The target is a polysaccharide deacetylase family protein from a Chitinophagaceae bacterium.

Target sequence: MKVLCSANTTEKLIAISFDDGPVQQYTPQVLEVLKEQKVPAAFFCIGKRIVENESLFRQVHEQGHIIGNHSFSHKPLFDLLPAGQMMHDVRMTDAAIKESIGLQPKLFRPPYGITTPAMKKTMIKGGYTAIGWSIRSFDTMAKDEKKLLNKLIRLLRPGAIILLHDTQKITLSILPRFIQAARNEGYEFERLDKLLNVKGYA

Starting antibody Fv, numbered sequentially along each chain: VH: EVKLLESGPGLVAPSESLSITCTISGFPITYSHISWIRQPPGKGLEWLGVIWSDGSTSFNSLFKSRLSITRDNSKSQVFLEMDSLQTDDTAMYYCAKLFAGLPFHYWGQGTSVTVSS VL: EIVMTQSPKFMSTSIGDRVNITCKATQNVIDYVTWYQQKPGQSPQALIFLNSDRLTGVPARFTGSGSGTDFTLTINNVKSEDLADYFCLQYYSIPFTFGSGTKLEIK

Here is the predicted structure of the unmutated complex.
Amino acid sequence: MKVLCSANTTEKLIAISFDDGPVQQYTPQVLEVLKEQKVPAAFFCIGKRIVENESLFRQVHEQGHIIGNHSFSHKPLFDLLPAGQMMHDVRMTDAAIKESIGLQPKLFRPPYGITTPAMKKTMIKGGYTAIGWSIRSFDTMAKDEKKLLNKLIRLLRPGAIILLHDTQKITLSILPRFIQAARNEGYEFERLDKLLNVKGYA
Amino acid sequence: EVKLLESGPGLVAPSESLSITCTISGFPITYSHISWIRQPPGKGLEWLGVIWSDGSTSFNSLFKSRLSITRDNSKSQVFLEMDSLQTDDTAMYYCAKLFAGLPFHYWGQGTSVTVSS
Amino acid sequence: EIVMTQSPKFMSTSIGDRVNITCKATQNVIDYVTWYQQKPGQSPQALIFLNSDRLTGVPARFTGSGSGTDFTLTINNVKSEDLADYFCLQYYSIPFTFGSGTKLEIK
């Protein structure tokens, strides 16, 4: 099983992605920035949060972003679960997505970015495309907006997949500036499934 | 905003039929599972049945012979029909959205039905 | 049909106390139990699903524990706003069945 961490391209096309949402506190404002700047993105959503925030989750889809599965509970040590329990958890998120927007997701990003033998079995049995990143922002730990922004710009490469979290205030704060700076460097944003040339939904 | 709102007759005579409408907004009915749940005064909750996203139904066997659940997709409405009402069918009637991983997070406010002559 | 036997039916407690509410299933429901709170005049609100997972915004003083057939909702450090009816639900199999409820009163 292969985890896709970047696109193989020389074109200055990149994909922006957000893990762990949706959350009422920040996700609506993230969506507003993406809409104003005309940037398609990927959202790897936690099933529990989809159910709790169904109207907001549907807005993410309706605004043209691609939805991926990020487990149901996002519990600590998810990656150490037996394959059967892991499959059940992942399928609960598929159900939440289908019951909200009518689509069966094919993209999965593992919680905590770890792939174990049980995870590999789960991904194969479920027919998922595993998605990683080539630029890890560490926005969940960042405290300095200027340092975070400069780091993201410095690391840009053609075909990059950028990991952010729409659960973080600092991410929302830098997002308009990051989009503008990336475009000033000649980059354009493409939806993840198109950038990777993979099927996003069954 | 996910919303469910029940509307019903309020008062029904014994042996008559009950019809309650659940009007849904903020989510597509065709992807959704909608359950009916009732609560007699001062008592616990009773699951009555569900209409699944594909339009098929499942019922609590205690009520199966008296219940019908249907929907109108164009109006975003789900309908509960119950026959042969008796005084112990007096209850608050709720519709609620069912998710497989987290059942009944979204509830209507309920509609009160009293069965009395 | 899976019967959920909930106890106690009534509980009177003081602010700051610890309260345990139990549900016992007639069959193994694994961890497919949800706990609801219903304040007077309101629809039920889910507190905990999958036995032990709190919904966002539910205070940490509410905890769910147990497995299989025996389940407990614990309220630590009871507050005046906890005055409500509490219900368990099994959603392992149809028909879905609720416990009979527990009325929590604050002295």

None of these binders has been made or tested, so every structure and outcome is a prediction.

## Candidate 1

Q: Is the variant with heavy-chain Pro28→Ser and His105→Leu plus light-chain Asn51→Ala better, worse or a tie?

A: Worse than the start, by prediction. In the starting design, heavy-chain Pro28 rests against target Arg58 and heavy-chain His105 against target Val51, while light-chain Asn51 has no lasting contact. The variant cannot be placed reliably on the target, and no single swap can be blamed.

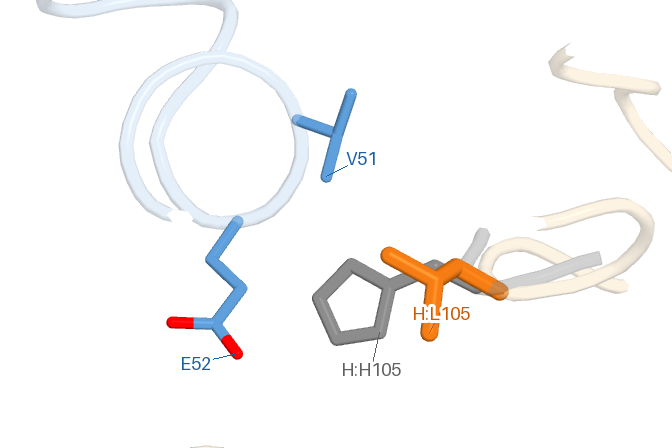
Heavy-chain His105→Leu, with the old side chain gray, the new one orange and target Val51 and Glu52 blue. These views use one predicted model apiece and draw its polar contacts as dashes; some don't hold up in repeat predictions, and the text doesn't count them.

## Candidate 2

Q: What verdict would you give heavy-chain Leu102→Ile?

A: Unfavourable; predicted binding goes down. The leucine lies against target Val51, and isoleucine yields no dependable model of the complex. Both are hydrophobic and equal in size, so branching nearer the backbone may fit this loop poorly.

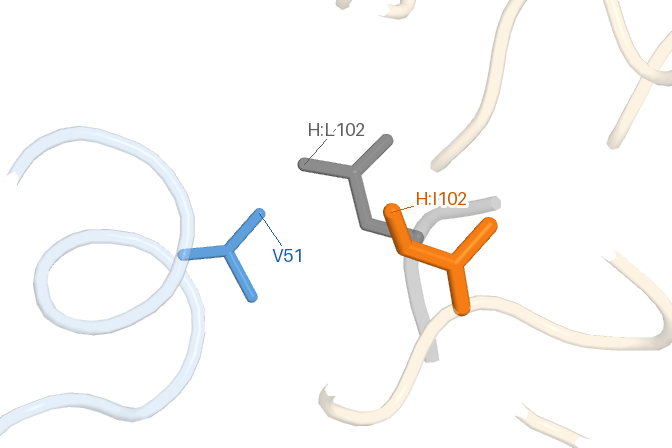
Heavy-chain Leu102→Ile beside target Val51.

## Candidate 3

Q: How would heavy-chain Phe99→Lys change engagement with the target?

A: It weakens predicted engagement. The ring sits among target Val51, Glu54, Ala96 and Glu99, whereas the lysine variant finds no clear binding position. Nearby glutamates might seem to invite a positive charge, but this site probably needs a broad nonpolar surface.

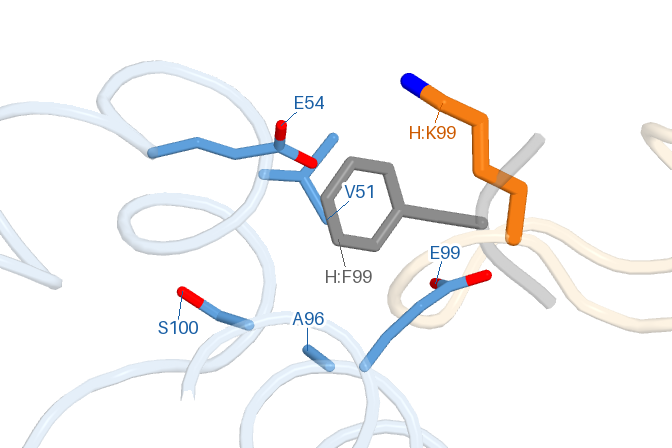
Heavy-chain Phe99→Lys among target Val51, Glu54, Ala96, Glu99 and Ser100.

## Candidate 4

Q: Is heavy-chain Leu102→Ile with light-chain Ile94→Thr predicted to improve on the best design so far?

A: No, it is a step backward. Light-chain Ile94 has no stable target contact, and replacing it does not rescue the swap next to target Val51. The binder's placement is again uncertain.

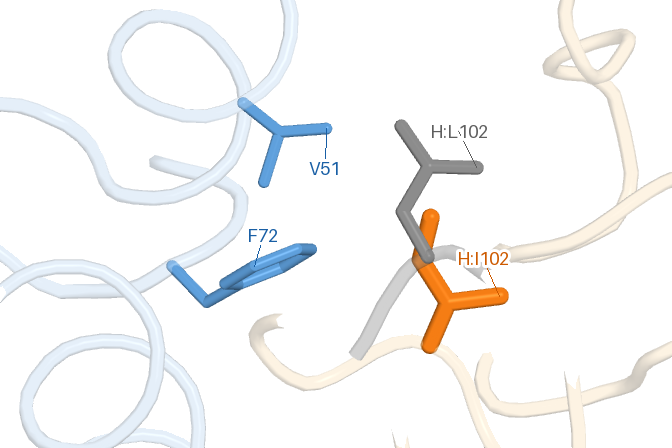
Heavy-chain Leu102→Ile with target Val51 and Phe72.

## Candidate 5

Q: What is your call on heavy-chain Pro28→Arg, Tyr31→Ile and Phe99→Met: keep, cut or indifferent?

A: Cut; predicted binding worsens, and the starting design stays. Heavy-chain Tyr31 originally covers target Glu99, Ile101 and Gly102. Removing two aromatic rings may cost packing, and the new arginine could repel target Arg58, but no trustworthy structure emerges to support either idea.

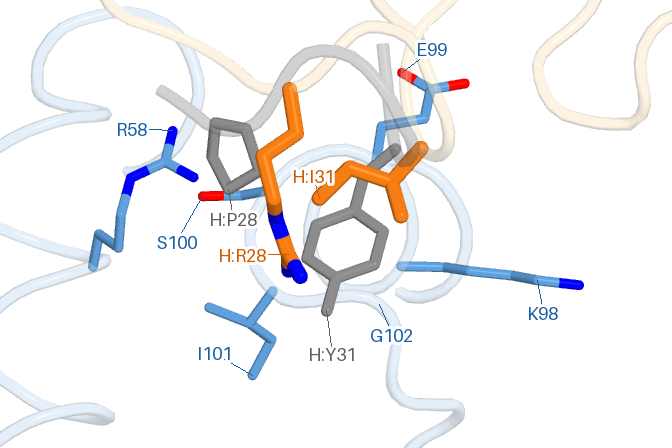
Heavy-chain Tyr31→Ile and Pro28→Arg near target Arg58, Glu99, Ile101 and Gly102.

## Candidate 6

Q: How would you tag heavy-chain Ser58→Asn and Pro103→Ile with light-chain Tyr91→Leu: better, worse or tie?

A: Far better by prediction, and all three swaps carry forward. None of the old residues holds a target contact, and of the new ones only heavy-chain Ile103 grazes target Val51.

The larger changes lie elsewhere. Heavy-chain Phe99, Ala100 and Leu102 gain packing against target Ser100, Ala96 and Phe72, respectively. Heavy-chain Gly26 and Pro28 release target Arg58, and heavy-chain Lys97 stops packing against target Glu54. Removing the proline may let the CDR-H3 loop settle more snugly, though that swap is not tested alone.

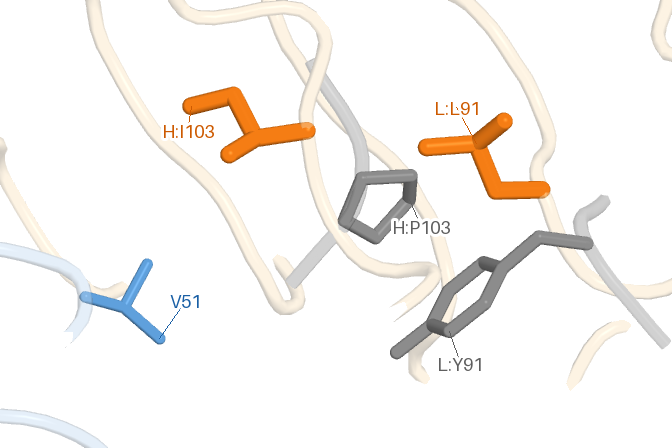
Heavy-chain Pro103→Ile and light-chain Tyr91→Leu with target Val51.

## Candidate 7

Q: What is your verdict on heavy-chain Tyr31→Met and Phe99→Pro with light-chain Tyr32→Lys?

A: Unfavourable; modelled binding drops. The proline keeps target Val51 and Glu54 but loses the ring's reach to Ile50, Ala96, Glu99 and Ser100. The methionine meets target Ser100 and Ile101, giving up Glu99 and Gly102, while the lysine loses the tyrosine's faint touch on target His88 and Met92. The binder shifts, and new CDR-H1 contacts apparently fail to compensate.

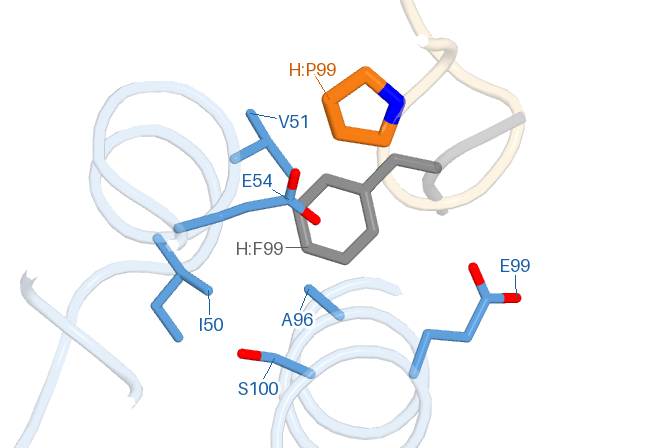
Heavy-chain Phe99→Pro among target Ile50, Val51, Glu54, Ala96, Glu99 and Ser100.

## Candidate 8

Q: What would heavy-chain Ile103→Pro with light-chain Phe49→Leu and Asp53→Gly do to engagement?

A: They greatly weaken predicted engagement. Light-chain Phe49 normally lies against target Lys48, Val51 and Glu52, and light-chain Asp53 forms a salt bridge with that lysine. After the swaps, no convincing bound arrangement remains. The lost ring, lost charge and restored proline could each contribute.

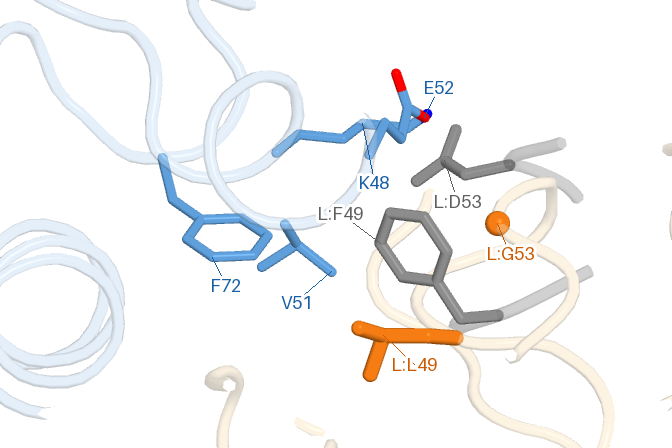
Light-chain Phe49→Leu and Asp53→Gly near target Lys48, Val51, Glu52 and Phe72.

## Candidate 9

Q: Are heavy-chain Tyr31→His, Ser32→Leu and Leu102→Phe predicted to be an improvement?

A: No, a step backward. The histidine leaves the tyrosine's patch and hydrogen-bonds to target Arg58, while heavy-chain position 32 stays out of contact. The phenylalanine retains target Phe72 and Met92 and adds Val51, Ala95 and Ala96. Yet heavy-chain His33, Phe99 and Ala100 each lose some packing, which may outweigh the gains.

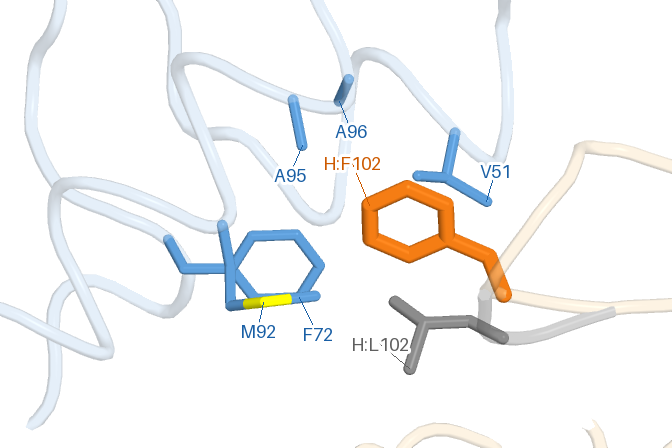
Heavy-chain Leu102→Phe with target Val51, Phe72, Met92, Ala95 and Ala96.

## Candidate 10

Q: Keep, cut or indifferent: heavy-chain Leu98→Asn and Phe99→Thr with light-chain Asp53→Asn?

A: Cut; computed binding worsens sharply. Heavy-chain Leu98 only brushes target Glu99, but the other swaps remove the central ring and the charge paired with target Lys48. Those losses are plausible causes, although the new complex is too uncertain to inspect.

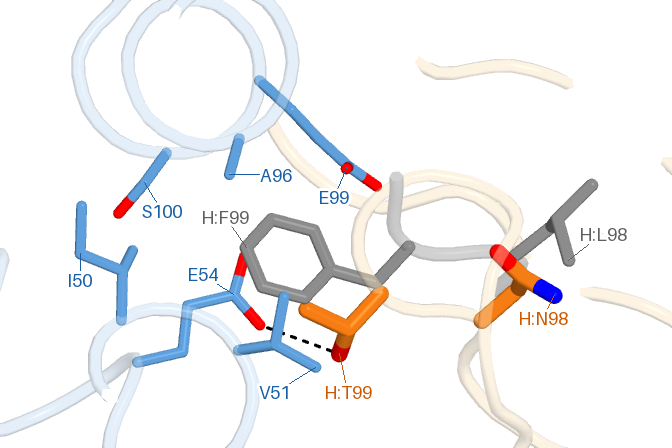
Heavy-chain Phe99→Thr and Leu98→Asn among target Ile50, Val51, Glu54, Ala96, Glu99 and Ser100.

## Candidate 11

Q: Which tag fits light-chain Ile30→Gly: better, worse or tie?

A: Roughly a tie in predicted binding, so the swap is not adopted here. Neither residue has a persistent target contact, which may explain why the side chain is dispensable.

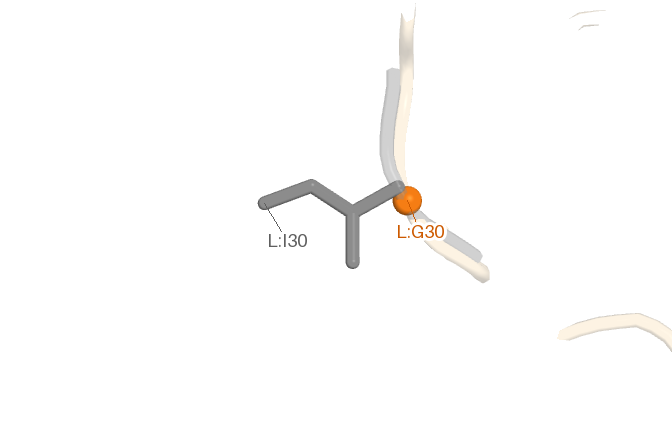
Light-chain Ile30→Gly, with no target residue close enough to draw.

## Candidate 12

Q: What verdict does heavy-chain Pro28→Ser with light-chain Ile30→Gly deserve?

A: Favourable; predicted binding goes up, and both swaps carry forward. Neither position engages the target before or after. Elsewhere, heavy-chain Lys97 gains a hydrogen bond to the backbone of target Glu99, and heavy-chain Tyr106 gains one to target Glu54.

Since the glycine alone ties, the serine seems to matter, by itself or in combination, perhaps by relaxing CDR-H1. It also appears in candidate 1, but with different partners and in place of a proline still touching target Arg58.

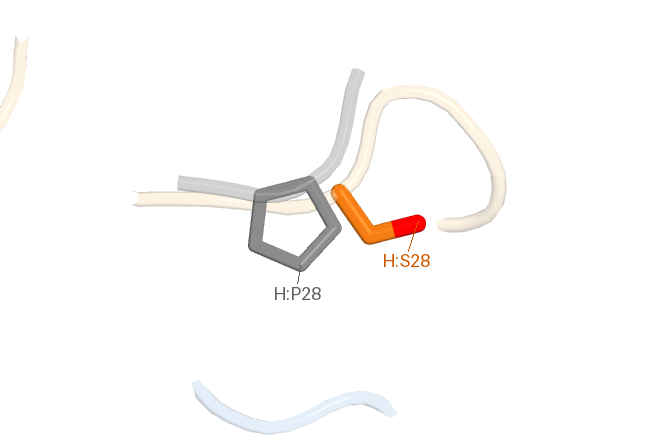
Heavy-chain Pro28→Ser, with no target residue near enough to show.

## Candidate 13

Q: How would heavy-chain His105→Leu alone change engagement?

A: It strengthens predicted engagement and joins the best design so far. The histidine only skims target Glu54, whereas leucine packs against it, probably along the glutamate's nonpolar stem. Heavy-chain Tyr106 gains packing there too. This seems to outweigh losing heavy-chain His33's packing against target Glu99 and light-chain Tyr32's hydrogen bond to target His88. A swap from a losing group, here candidate 1, can help in another setting.

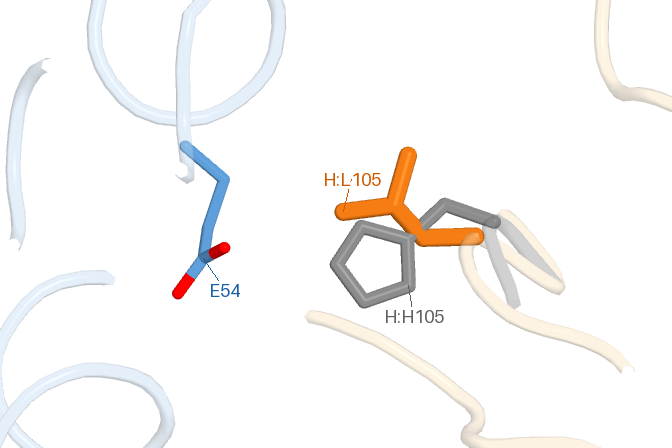
Heavy-chain His105→Leu beside target Glu54.

## Candidate 14

Q: Is heavy-chain Tyr106→His expected to improve on the best design so far?

A: No, it is a predicted step backward and is dropped. Tyrosine both hydrogen-bonds to and leans on target Glu54, which histidine hardly reaches, probably because it is shorter. Heavy-chain Phe99 also loses contact with target Ile50.

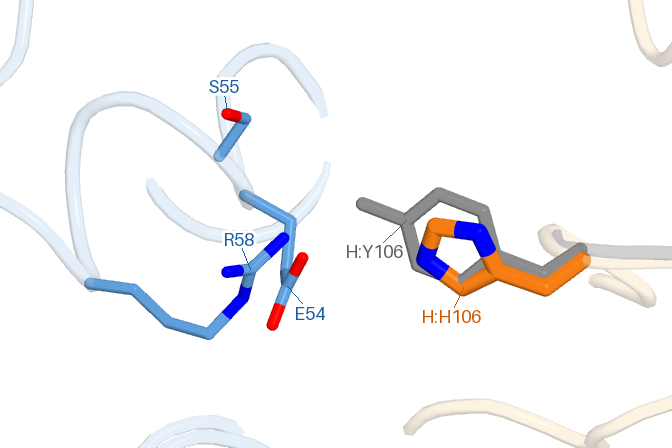
Heavy-chain Tyr106→His with target Glu54, Ser55 and Arg58.

## The resulting design

Candidate 13 is the overall best, predicted to be far better than the start, with a confidently modelled interface. It carries heavy-chain Pro28→Ser, Ser58→Asn, Pro103→Ile and His105→Leu, plus light-chain Ile30→Gly and Tyr91→Leu.

Final sequence: VH: EVKLLESGPGLVAPSESLSITCTISGFSITYSHISWIRQPPGKGLEWLGVIWSDGSTNFNSLFKSRLSITRDNSKSQVFLEMDSLQTDDTAMYYCAKLFAGLIFLYWGQGTSVTVSS VL: EIVMTQSPKFMSTSIGDRVNITCKATQNVGDYVTWYQQKPGQSPQALIFLNSDRLTGVPARFTGSGSGTDFTLTINNVKSEDLADYFCLQLYSIPFTFGSGTKLEIK

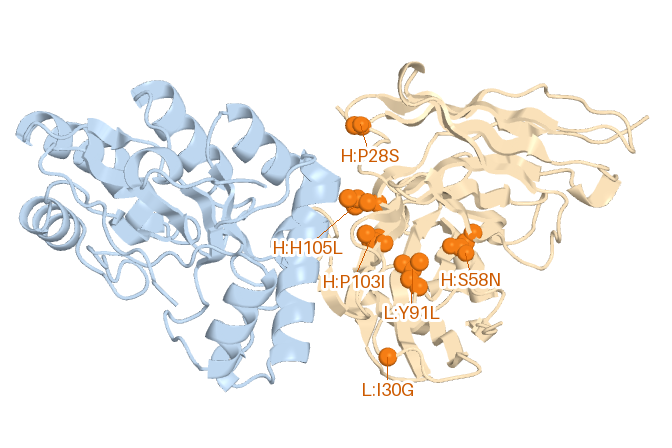
The final complex, with the target pale blue, the binder pale orange and side chains that differ from the start as orange spheres.

## What the target wants

The predictions favour a hydrophobic CDR-H3 centre: heavy-chain Phe99 spanning the target helices that bear Val51 and Ala96, and heavy-chain Leu102 against target Phe72 and Met92. Target Glu54 suits nonpolar heavy-chain Leu105 alongside hydrogen-bonding Tyr106. Target Glu99 takes packing from heavy-chain Tyr31 and hydrogen bonds from heavy-chain His33, Lys97 and the Ala100 backbone. On the light chain, aromatic Phe49 and acidic Asp53 meet target Lys48, while polar Thr56 hydrogen-bonds to target Glu52 and Asn53.

Single swaps argue against heavy-chain Lys99, Ile102 and His106. Grouped swaps suggest, less firmly, preserving heavy-chain Tyr31 and light-chain Phe49 and Asp53, and avoiding proline at heavy-chain positions 28 and 103, where residues with little or no target contact may shape the loops that carry the interface.